Designing a minibinder against chloroplast ribosomal protein S6

The surface this binder covers is a stretch of beta sheet and a neighbouring loop on the chloroplastic 30S ribosomal protein S6 of red algae (Rhodophyta). Hydrophobic side chains lie across the sheet, with charged and polar ones around them.

Target sequence: MILNNYETIYILRPNTSEDTSIELINSYKFIIQSHGGQNIFVQHKGRRHLSFSIKNNYDGIYVQINYEGNGVIVKALEKAMKFNDSIIRYLTIRQNLTHANIVQI

Starting binder, 65 residues: MLLIKITKSQYEKFKEILIENEDFTIYDITVIDAGDNTFYIYLDVEDPEELKLLLKDDFEVEILN

The predicted pose of the binder on its target:
């Protein structure tokens, strides 16, 4: 199975406890691993002021997960984030580049 | 679809702008490392014209048909 490089960023409500944040990170790592994802790297970027309020929050806690995976993993991960009340936003970026097709020339 | 050309140093700001704006439906984001300190970013978005208006002041943005 071919894996691509992905980056998923999510924002937690500012009142989210450290314990809940850690539990979510472990849960998301499990989702990625259980579907065959690998090379998981998590960065807790900390609390930041938001340029716009999001769901009536003016601050958020940013977390970034870099991983190797596929569309199935991305869908499972984003579904889990969509249905979690502590997550106010999420965004997934694919960073690989088979679409370019010019690497070997 | 939007094509955006940024320097690699602008990438963190670009991501923050996208994730903090709730007014846009983005279906897919792909980043291509073009070398020479440049990323090309392809955004598959429901309303490219509105998103371009947000981004054009900070980045070089082109709508692809």
């Amino acid at each position: 199975m071919i894996l691509n490089n992905y980056e998923t960023i999510y924002i937690l409500r500012p009142n989210t406890s450290e314990d809940t944040s850690i539990e979510l990170i472990n849960s998301y790592k499990f989702i990625i691993q259980s579907h065959g994802g690998q090379n998981i790297f998590v960065q807790h970027k900390g609390r930041r002021h938001l340029s716009f309020s999001i769901k009536n929050n003016y601050d958020g806690i940013y977390v970034q997960i870099n991983y190797e995976g596929n569309g199935v993993i991305v869908k499972a991960l984003e579904k889990a984030m969509k249905f979690n009340d502590s997550i106010i936003r999420y965004l997934t970026i694919r960073q690989n580049l088979t679409h370019a097709n010019i690497v070997q020339i | 679809m939007l094509l955006i050309k940024i320097t690699k140093s602008q990438y963190e700001k670009f991501k923050e702008i996208l994730i903090e704006n709730e007014d846009f439906t983005i279906y897919d984001i792909t980043v291509i490392d073009a070398g020479d300190n440049t990323f090309y970013i392809y955004l598959d978005v429901e309303d490219p014209e509105e998103l371009k208006l947000l981004l054009k002041d900070d980045f070089e943005v082109e709508i692809l048909n």

The binder lays its first helix over the sheet and pairs its second strand with the target's backbone at R94. All structures and binding outcomes here are predictions, with no laboratory measurements behind them. Each variant is made from the best design so far, called the parent, and compared with it.

1. Problem: In the binder's first helix, Y11 hydrogen bonds to target E7 and Q95 and rests against E7 and I93, while E16 forms a salt bridge with target R48. What does Y11->T/E16->D do? Solution: Predicted affinity is far lower, and the parent stays. No reliable bound structure emerges. The shorter side chains may fail to reach their partners, but either could be responsible.

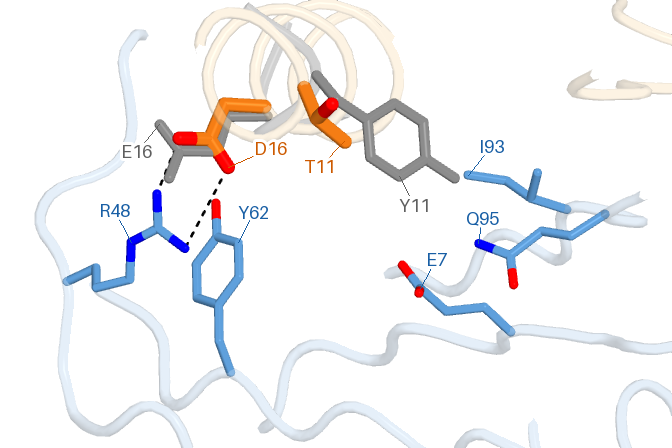
Y11->T/E16->D near target E7, R48, I93 and Q95, with old side chains in gray, new ones in orange and target residues in blue. The close-ups each come from a single predicted structure, whose polar contacts are dashed; the text goes by what most predictions agree on, which may be fewer bonds.

2. Problem: Binder I19 sits among target I9, I11, Y90 and L91, with a backbone hydrogen bond to R89. On the binder's second strand, T30 hydrogen bonds to target R94. How does I19->Y/T30->D fare? Solution: The pair is predicted to weaken binding greatly and is dropped. The binder's placement becomes uncertain. Aspartate should suit a nearby arginine, so the likelier culprit is a tyrosine too bulky for the hydrophobic patch.

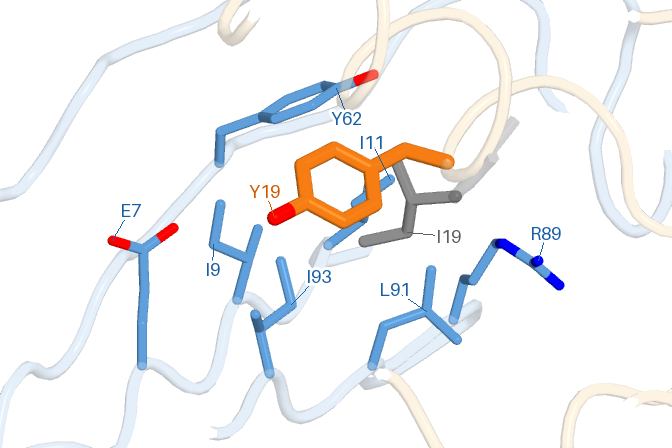
I19->Y among target I9, I11, Y62 and L91.

3. Problem: Binder E20 lies against target L50 and Y62 and hydrogen bonds to Y62 and to the side chain and backbone of S51. The loop residue after it, N21, makes a backbone hydrogen bond to target R89. What follows from E20->Y/N21->W? Solution: Predicted affinity is lower, so the parent stands. Y20 touches target L50 and Y58 and still bonds to Y62, while W21 finds no lasting partner. The lost bonds to target S51 and R89 plausibly outweigh the added aromatic surface.

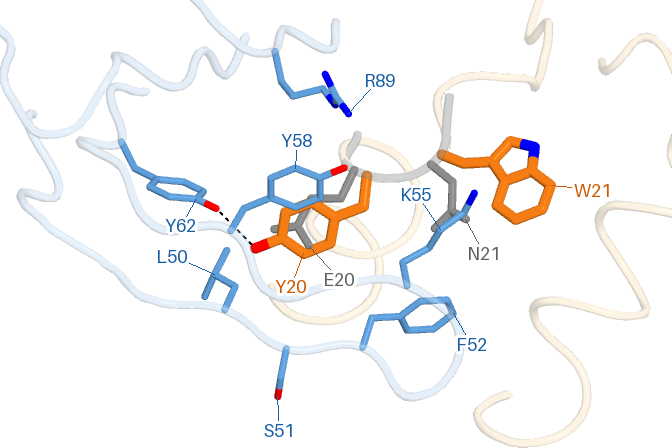
E20->Y/N21->W near target L50, S51, Y58, Y62 and R89, with the old binder laid onto the new pose.

4. Problem: On the first helix, binder E12 forms a salt bridge with target K45, and L18 leans on target L91. What is the effect of E12->D/L18->F? Solution: This variant is set aside, with much lower predicted affinity. D12 loses the salt bridge, and F18 makes a backbone hydrogen bond to target R89 but no longer meets L91. Aspartate may be too short and the ring a poor fit, though their effects cannot be separated.

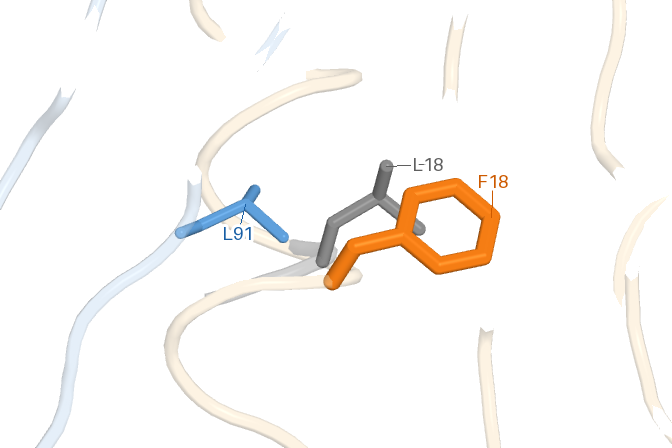
L18->F beside target L91.

5. Problem: Binder K15 stretches over target E7, I9 and I93, forming a salt bridge with E7 and a hydrogen bond with Q64, close to the like charge of K45. Binder V31 touches target I93 and pairs with the backbone of R94. What happens with K15->H/V31->Y? Solution: It is predicted to weaken binding sharply and is not kept. No dependable pose is found. Histidine probably cannot replace lysine's long hydrocarbon stem and charged tip, and tyrosine may crowd the paired strands.

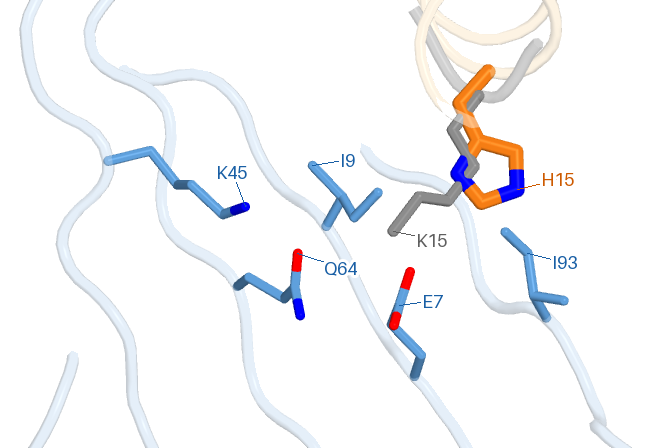
K15->H near target E7, I9, K45, Q64 and I93.

6. Problem: Binder L18 and I19 both contact target L91, and I19 also reaches I9, I11 and Y90. How does L18->M/I19->D compare with the parent? Solution: Predicted affinity is far lower, and the parent remains. Without a trustworthy structure the reason is an inference, but burying a carboxylate among hydrophobic side chains is usually costly, since it gives up water and gains no partner.

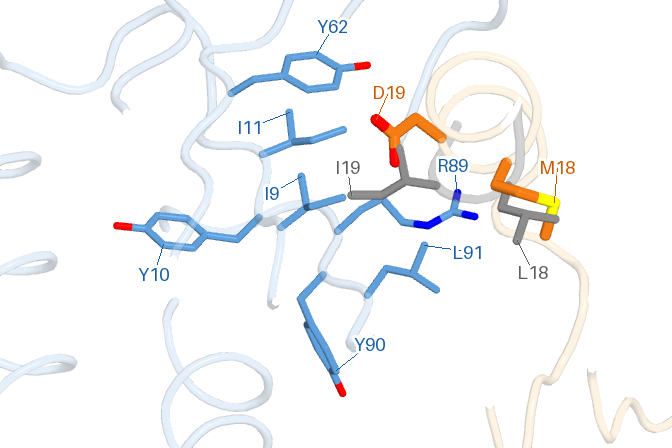
L18->M/I19->D laid onto the parent's pose, near target I9, I11, Y90 and L91.

7. Problem: Binder E16 pairs with target R48, and E20 bonds to target S51 and Y62. What comes of E16->Q/E20->D, which removes one charge and shortens the other side chain? Solution: Predicted affinity is about the same, and the parent is retained. Q16 hydrogen bonds to target R48 and Y62, and D20 preserves the bonds to S51 and Y62. Elsewhere, binder D28 gains a salt bridge with target R94, while Y11 leaves target I93. Similar polar contacts seem to stand in for the old ones.

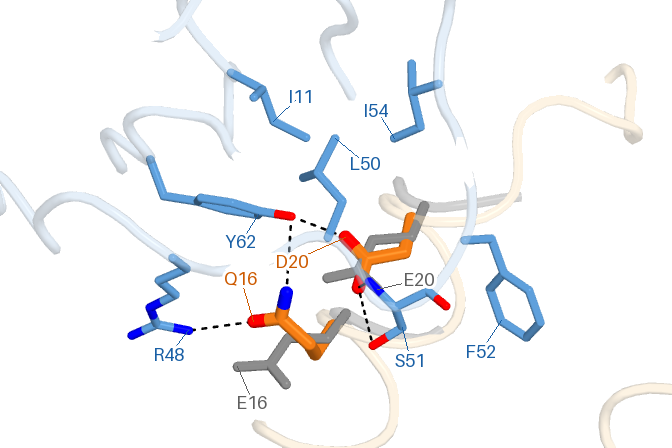
E16->Q/E20->D near target R48, L50, S51 and Y62.

8. Problem: Binder K15 links to target E7 and covers I9 and I93, while I19, one helical turn away, covers the patch around target I11 and L91. Where does K15->Y/I19->Q lead? Solution: The combination is predicted to weaken binding severely and is discarded. Its bound arrangement is unresolved. Removing the positive charge beside target E7 and placing an amide on the hydrophobic patch could each contribute.

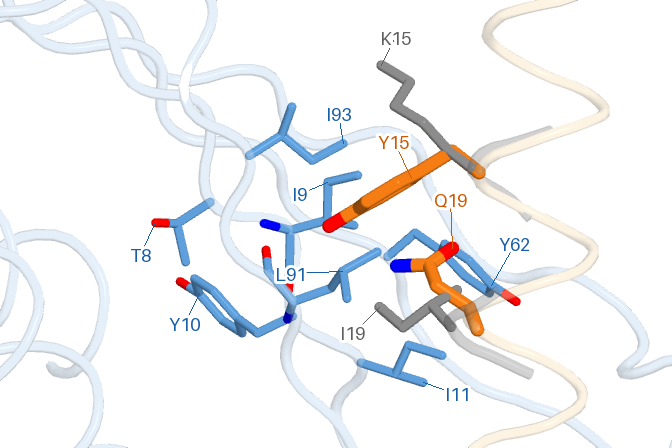
K15->Y/I19->Q laid onto the parent's pose, near target I9, I11, L91 and I93.

9. Problem: Binder I19 occupies the hydrophobic patch, whereas loop residue E22 only grazes target S53, I54, K55 and R89. What does I19->L/E22->D change? Solution: Predicted affinity is essentially unchanged, so the parent stays. L19 holds on to target I9, I11 and L91, though not Y90, and D22 forms a salt bridge with target R89. Binder K15 loses contact with target I9, and E20 loses its bond to target Y62. Leucine appears tolerable, probably because it matches isoleucine in size and character, although the new salt bridge could mask a cost.

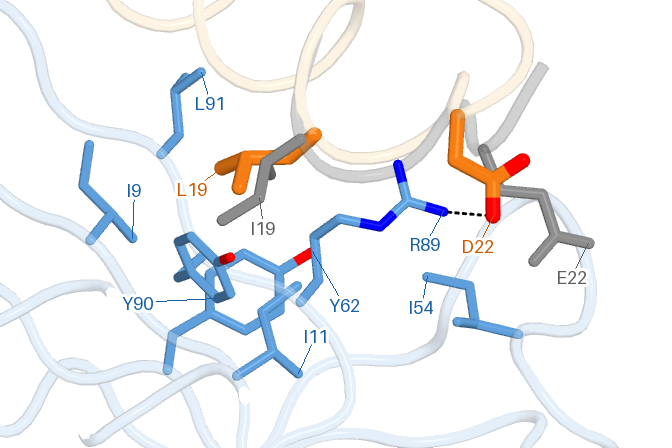
I19->L/E22->D near target I9, I11, R89 and L91.

10. Problem: Binder E20 bonds to target S51 and Y62, and V31 rests on target I93 within the strand pairing. What is the result of E20->Y/V31->D? Solution: Predicted affinity is much lower, and neither substitution is kept. The binder shifts. Y20 meets target I11, L50, Y58 and Y62, D31 adds a backbone bond to target N96, and E22 pairs with target R89. However, the bonds to target S51 vanish, as do binder Y11's hydrogen bonds and its contact with target I93. Those losses, and a charge against I93, may outweigh the gains.

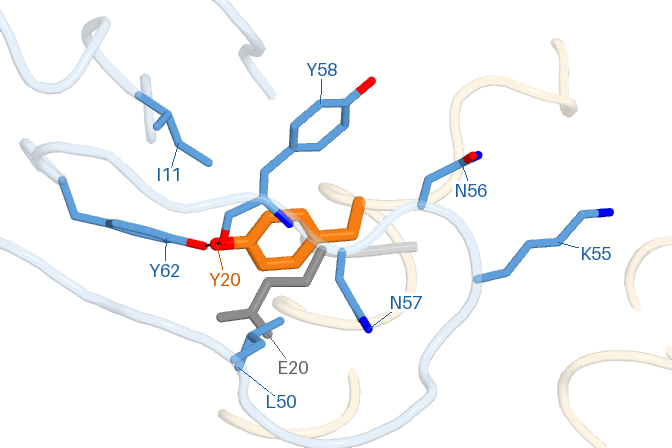
E20->Y near target I11, L50, Y58 and Y62.

11. Problem: Binder I19 covers the patch that includes target L91, and I29 touches target L91 and I93 while pairing with the backbone of R94. How does I19->Y/I29->R turn out? Solution: It too is predicted to weaken binding greatly, leaving the parent in place. There is no credible pose to inspect. Tyrosine at 19 again accompanies a large loss, though arginine may also be unwelcome on these nonpolar residues.

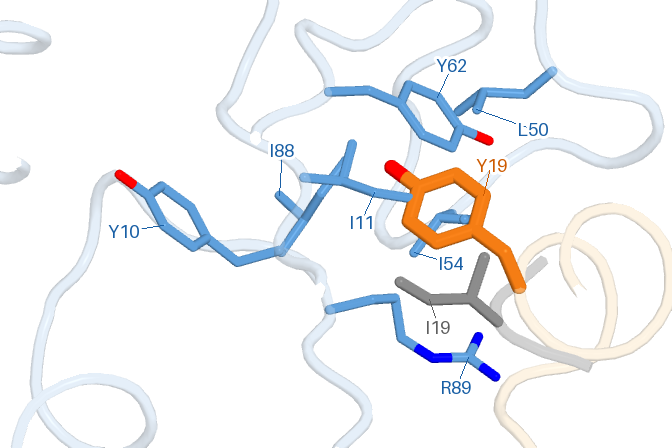
I19->Y laid onto the parent's pose, near target I11, L50, Y62 and R89.

12. Problem: Binder E20 engages target L50, S51 and Y62, and I29 lies on target L91 and I93. What about E20->D/I29->M? Solution: Predicted affinity is lower, and the variant is dropped. D20 keeps target L50 and Y62 but loses S51, while M29 keeps its strand pairing and target I93 but loses L91. Binder L18 also leaves L91, and Y11 loses its bond to target E7 and its contact with I93. Since D20 is tolerated in variant 7, methionine may be loosening the hydrophobic cluster, though D20 has a different companion there.

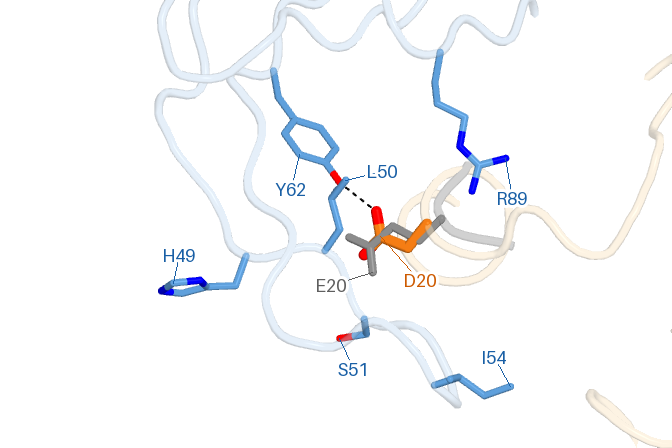
E20->D near target L50, S51 and Y62.

13. Problem: Binder E16 has its salt bridge with target R48, and T30 its hydrogen bond with target R94. What does E16->K/T30->E bring? Solution: The pair is predicted to strengthen binding and becomes the parent. K16 gives up the salt bridge and bonds to the backbone of target H49. E30 lies along target R94 and forms a salt bridge with it, as does binder D28. Acidic partners for this arginine plausibly help, but neither substitution is tested alone.

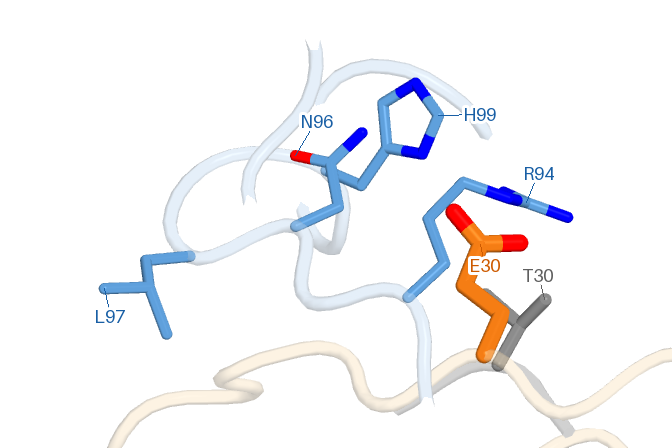
T30->E near target R94, N96, L97 and H99.

14. Problem: Binder I17, in the first helix, has no persistent target contact, and I32, in the second strand, only brushes target N96 and A100. How does I17->M/I32->S perform? Solution: Predicted affinity is higher, and both substitutions carry forward. M17 still has no steady partner and S32 just skims target N96, so their own contacts do not explain the gain. The binder may settle differently: L18, I19 and V31 gain contacts with target R89, Y62 and Q95, respectively, while Y11 loses its hydrogen bonds and its contact with target I93.

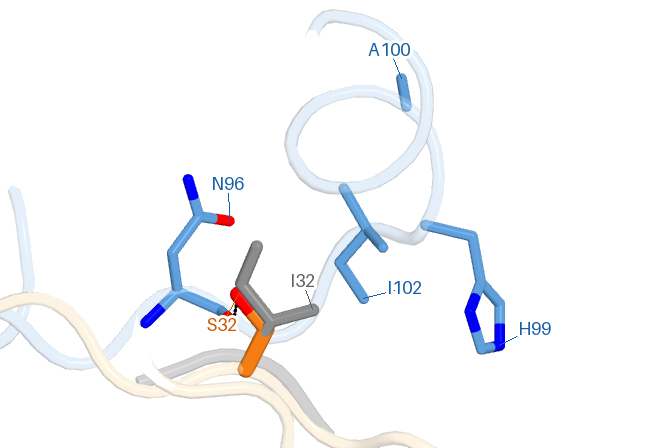
I32->S near target N96, H99, A100 and I102.

15. Problem: In this parent, K16 bonds to the backbone of target H49, and L18 makes a backbone hydrogen bond to target R89. What happens with K16->A/L18->K? Solution: Predicted affinity is far lower, so the parent holds. The complex cannot be modelled with confidence. Alanine has no side chain group to bond with H49, and lysine at 18 may bring an unfavorable charge near target L91 and R89.

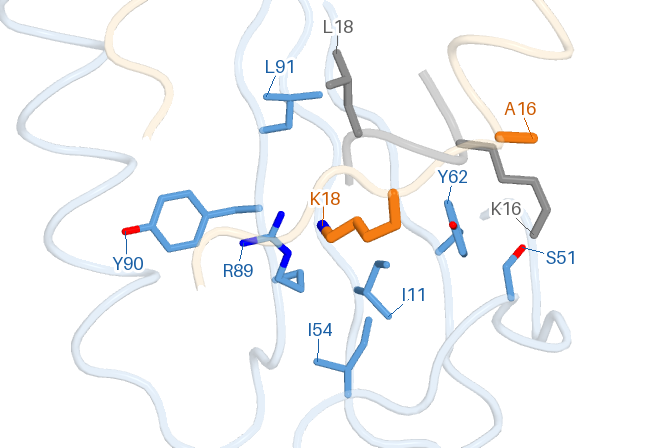
K16->A/L18->K laid onto the parent's pose, near target S51, Y62, R89 and L91.

16. Problem: Binder I19 now touches target I9, I11, Y62, Y90 and L91, and E20 retains its bonds to target S51 and Y62. What does I19->V/E20->L do? Solution: It is predicted to weaken binding and is not adopted. V19 falls short of target I9 and Y62, and L20 touches target L50 and Y58 without hydrogen bonding. Among other rearrangements, binder M17 meets target F52 while K16 loses target H49. Thinner coverage of the patch and the missing polar bonds probably share the blame.

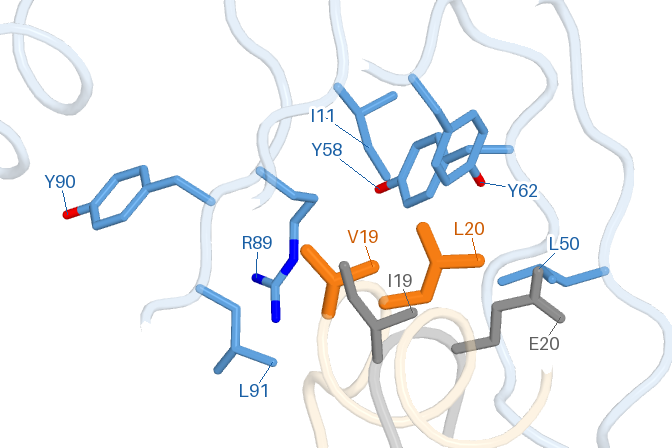
I19->V/E20->L near target I11, L50, Y58, Y62 and L91.

17. Problem: Neither I4, in the binder's first strand, nor L54, in its second helix, makes a stable target contact. What is the effect of I4->V/L54->Y? Solution: Predicted affinity is higher, and this variant becomes the parent. V4 remains out of contact, but Y54 rests against F52 in the target's loop. Binder Y11, E12 and K15 also regain contacts with target I93, K45 and I9, respectively. The new aromatic pairing is a plausible cause, although V4 may contribute indirectly.

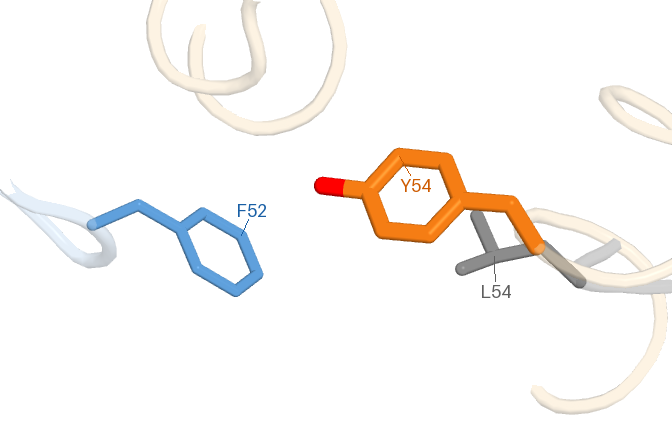
L54->Y beside target F52.

The best design overall is variant 17, which carries I4->V/E16->K/I17->M/T30->E/I32->S/L54->Y. Its predicted affinity is far higher than that of the starting binder, and its interface is modelled with confidence.

Final sequence: MLLVKITKSQYEKFKKMLIENEDFTIYDIEVSDAGDNTFYIYLDVEDPEELKLYLKDDFEVEILN

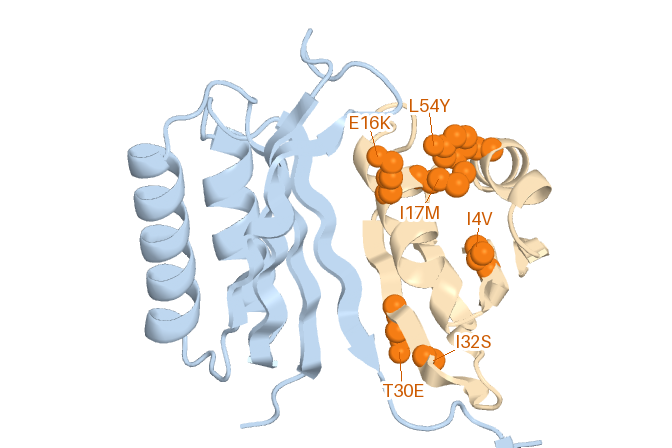
The whole final complex, with the target in pale blue, the binder in pale orange and side chains that differ from the start as orange spheres.

What does this target want from a binder? The predictions favor a closely fitted hydrophobic center. Binder position 19 suits isoleucine, or perhaps leucine, over target I9, I11 and L91, while binder L18, I29 and V31 cover target L91 and I93. Binder positions 29 and 31 also pair backbone to backbone with the target's strand.

Around that center, the predictions favor side chains that reach specific partners: lysine at 15 for target E7, an acid at 20 for target S51 and Y62, and acids at 28 and 30 for target R94. The best design also keeps Y11 and E12 near target Q95 and K45, uses K16 to bond with the target's backbone, and extends the interface to target F52 with an aromatic residue at 54.

Because substitutions come in pairs, the warnings rest on patterns. The predictions disfavor aromatic or polar residues at binder position 19, charges at 18, 29 or 31, rings in place of K15, and replacements for E20 that give up the hydrogen bonds to target S51.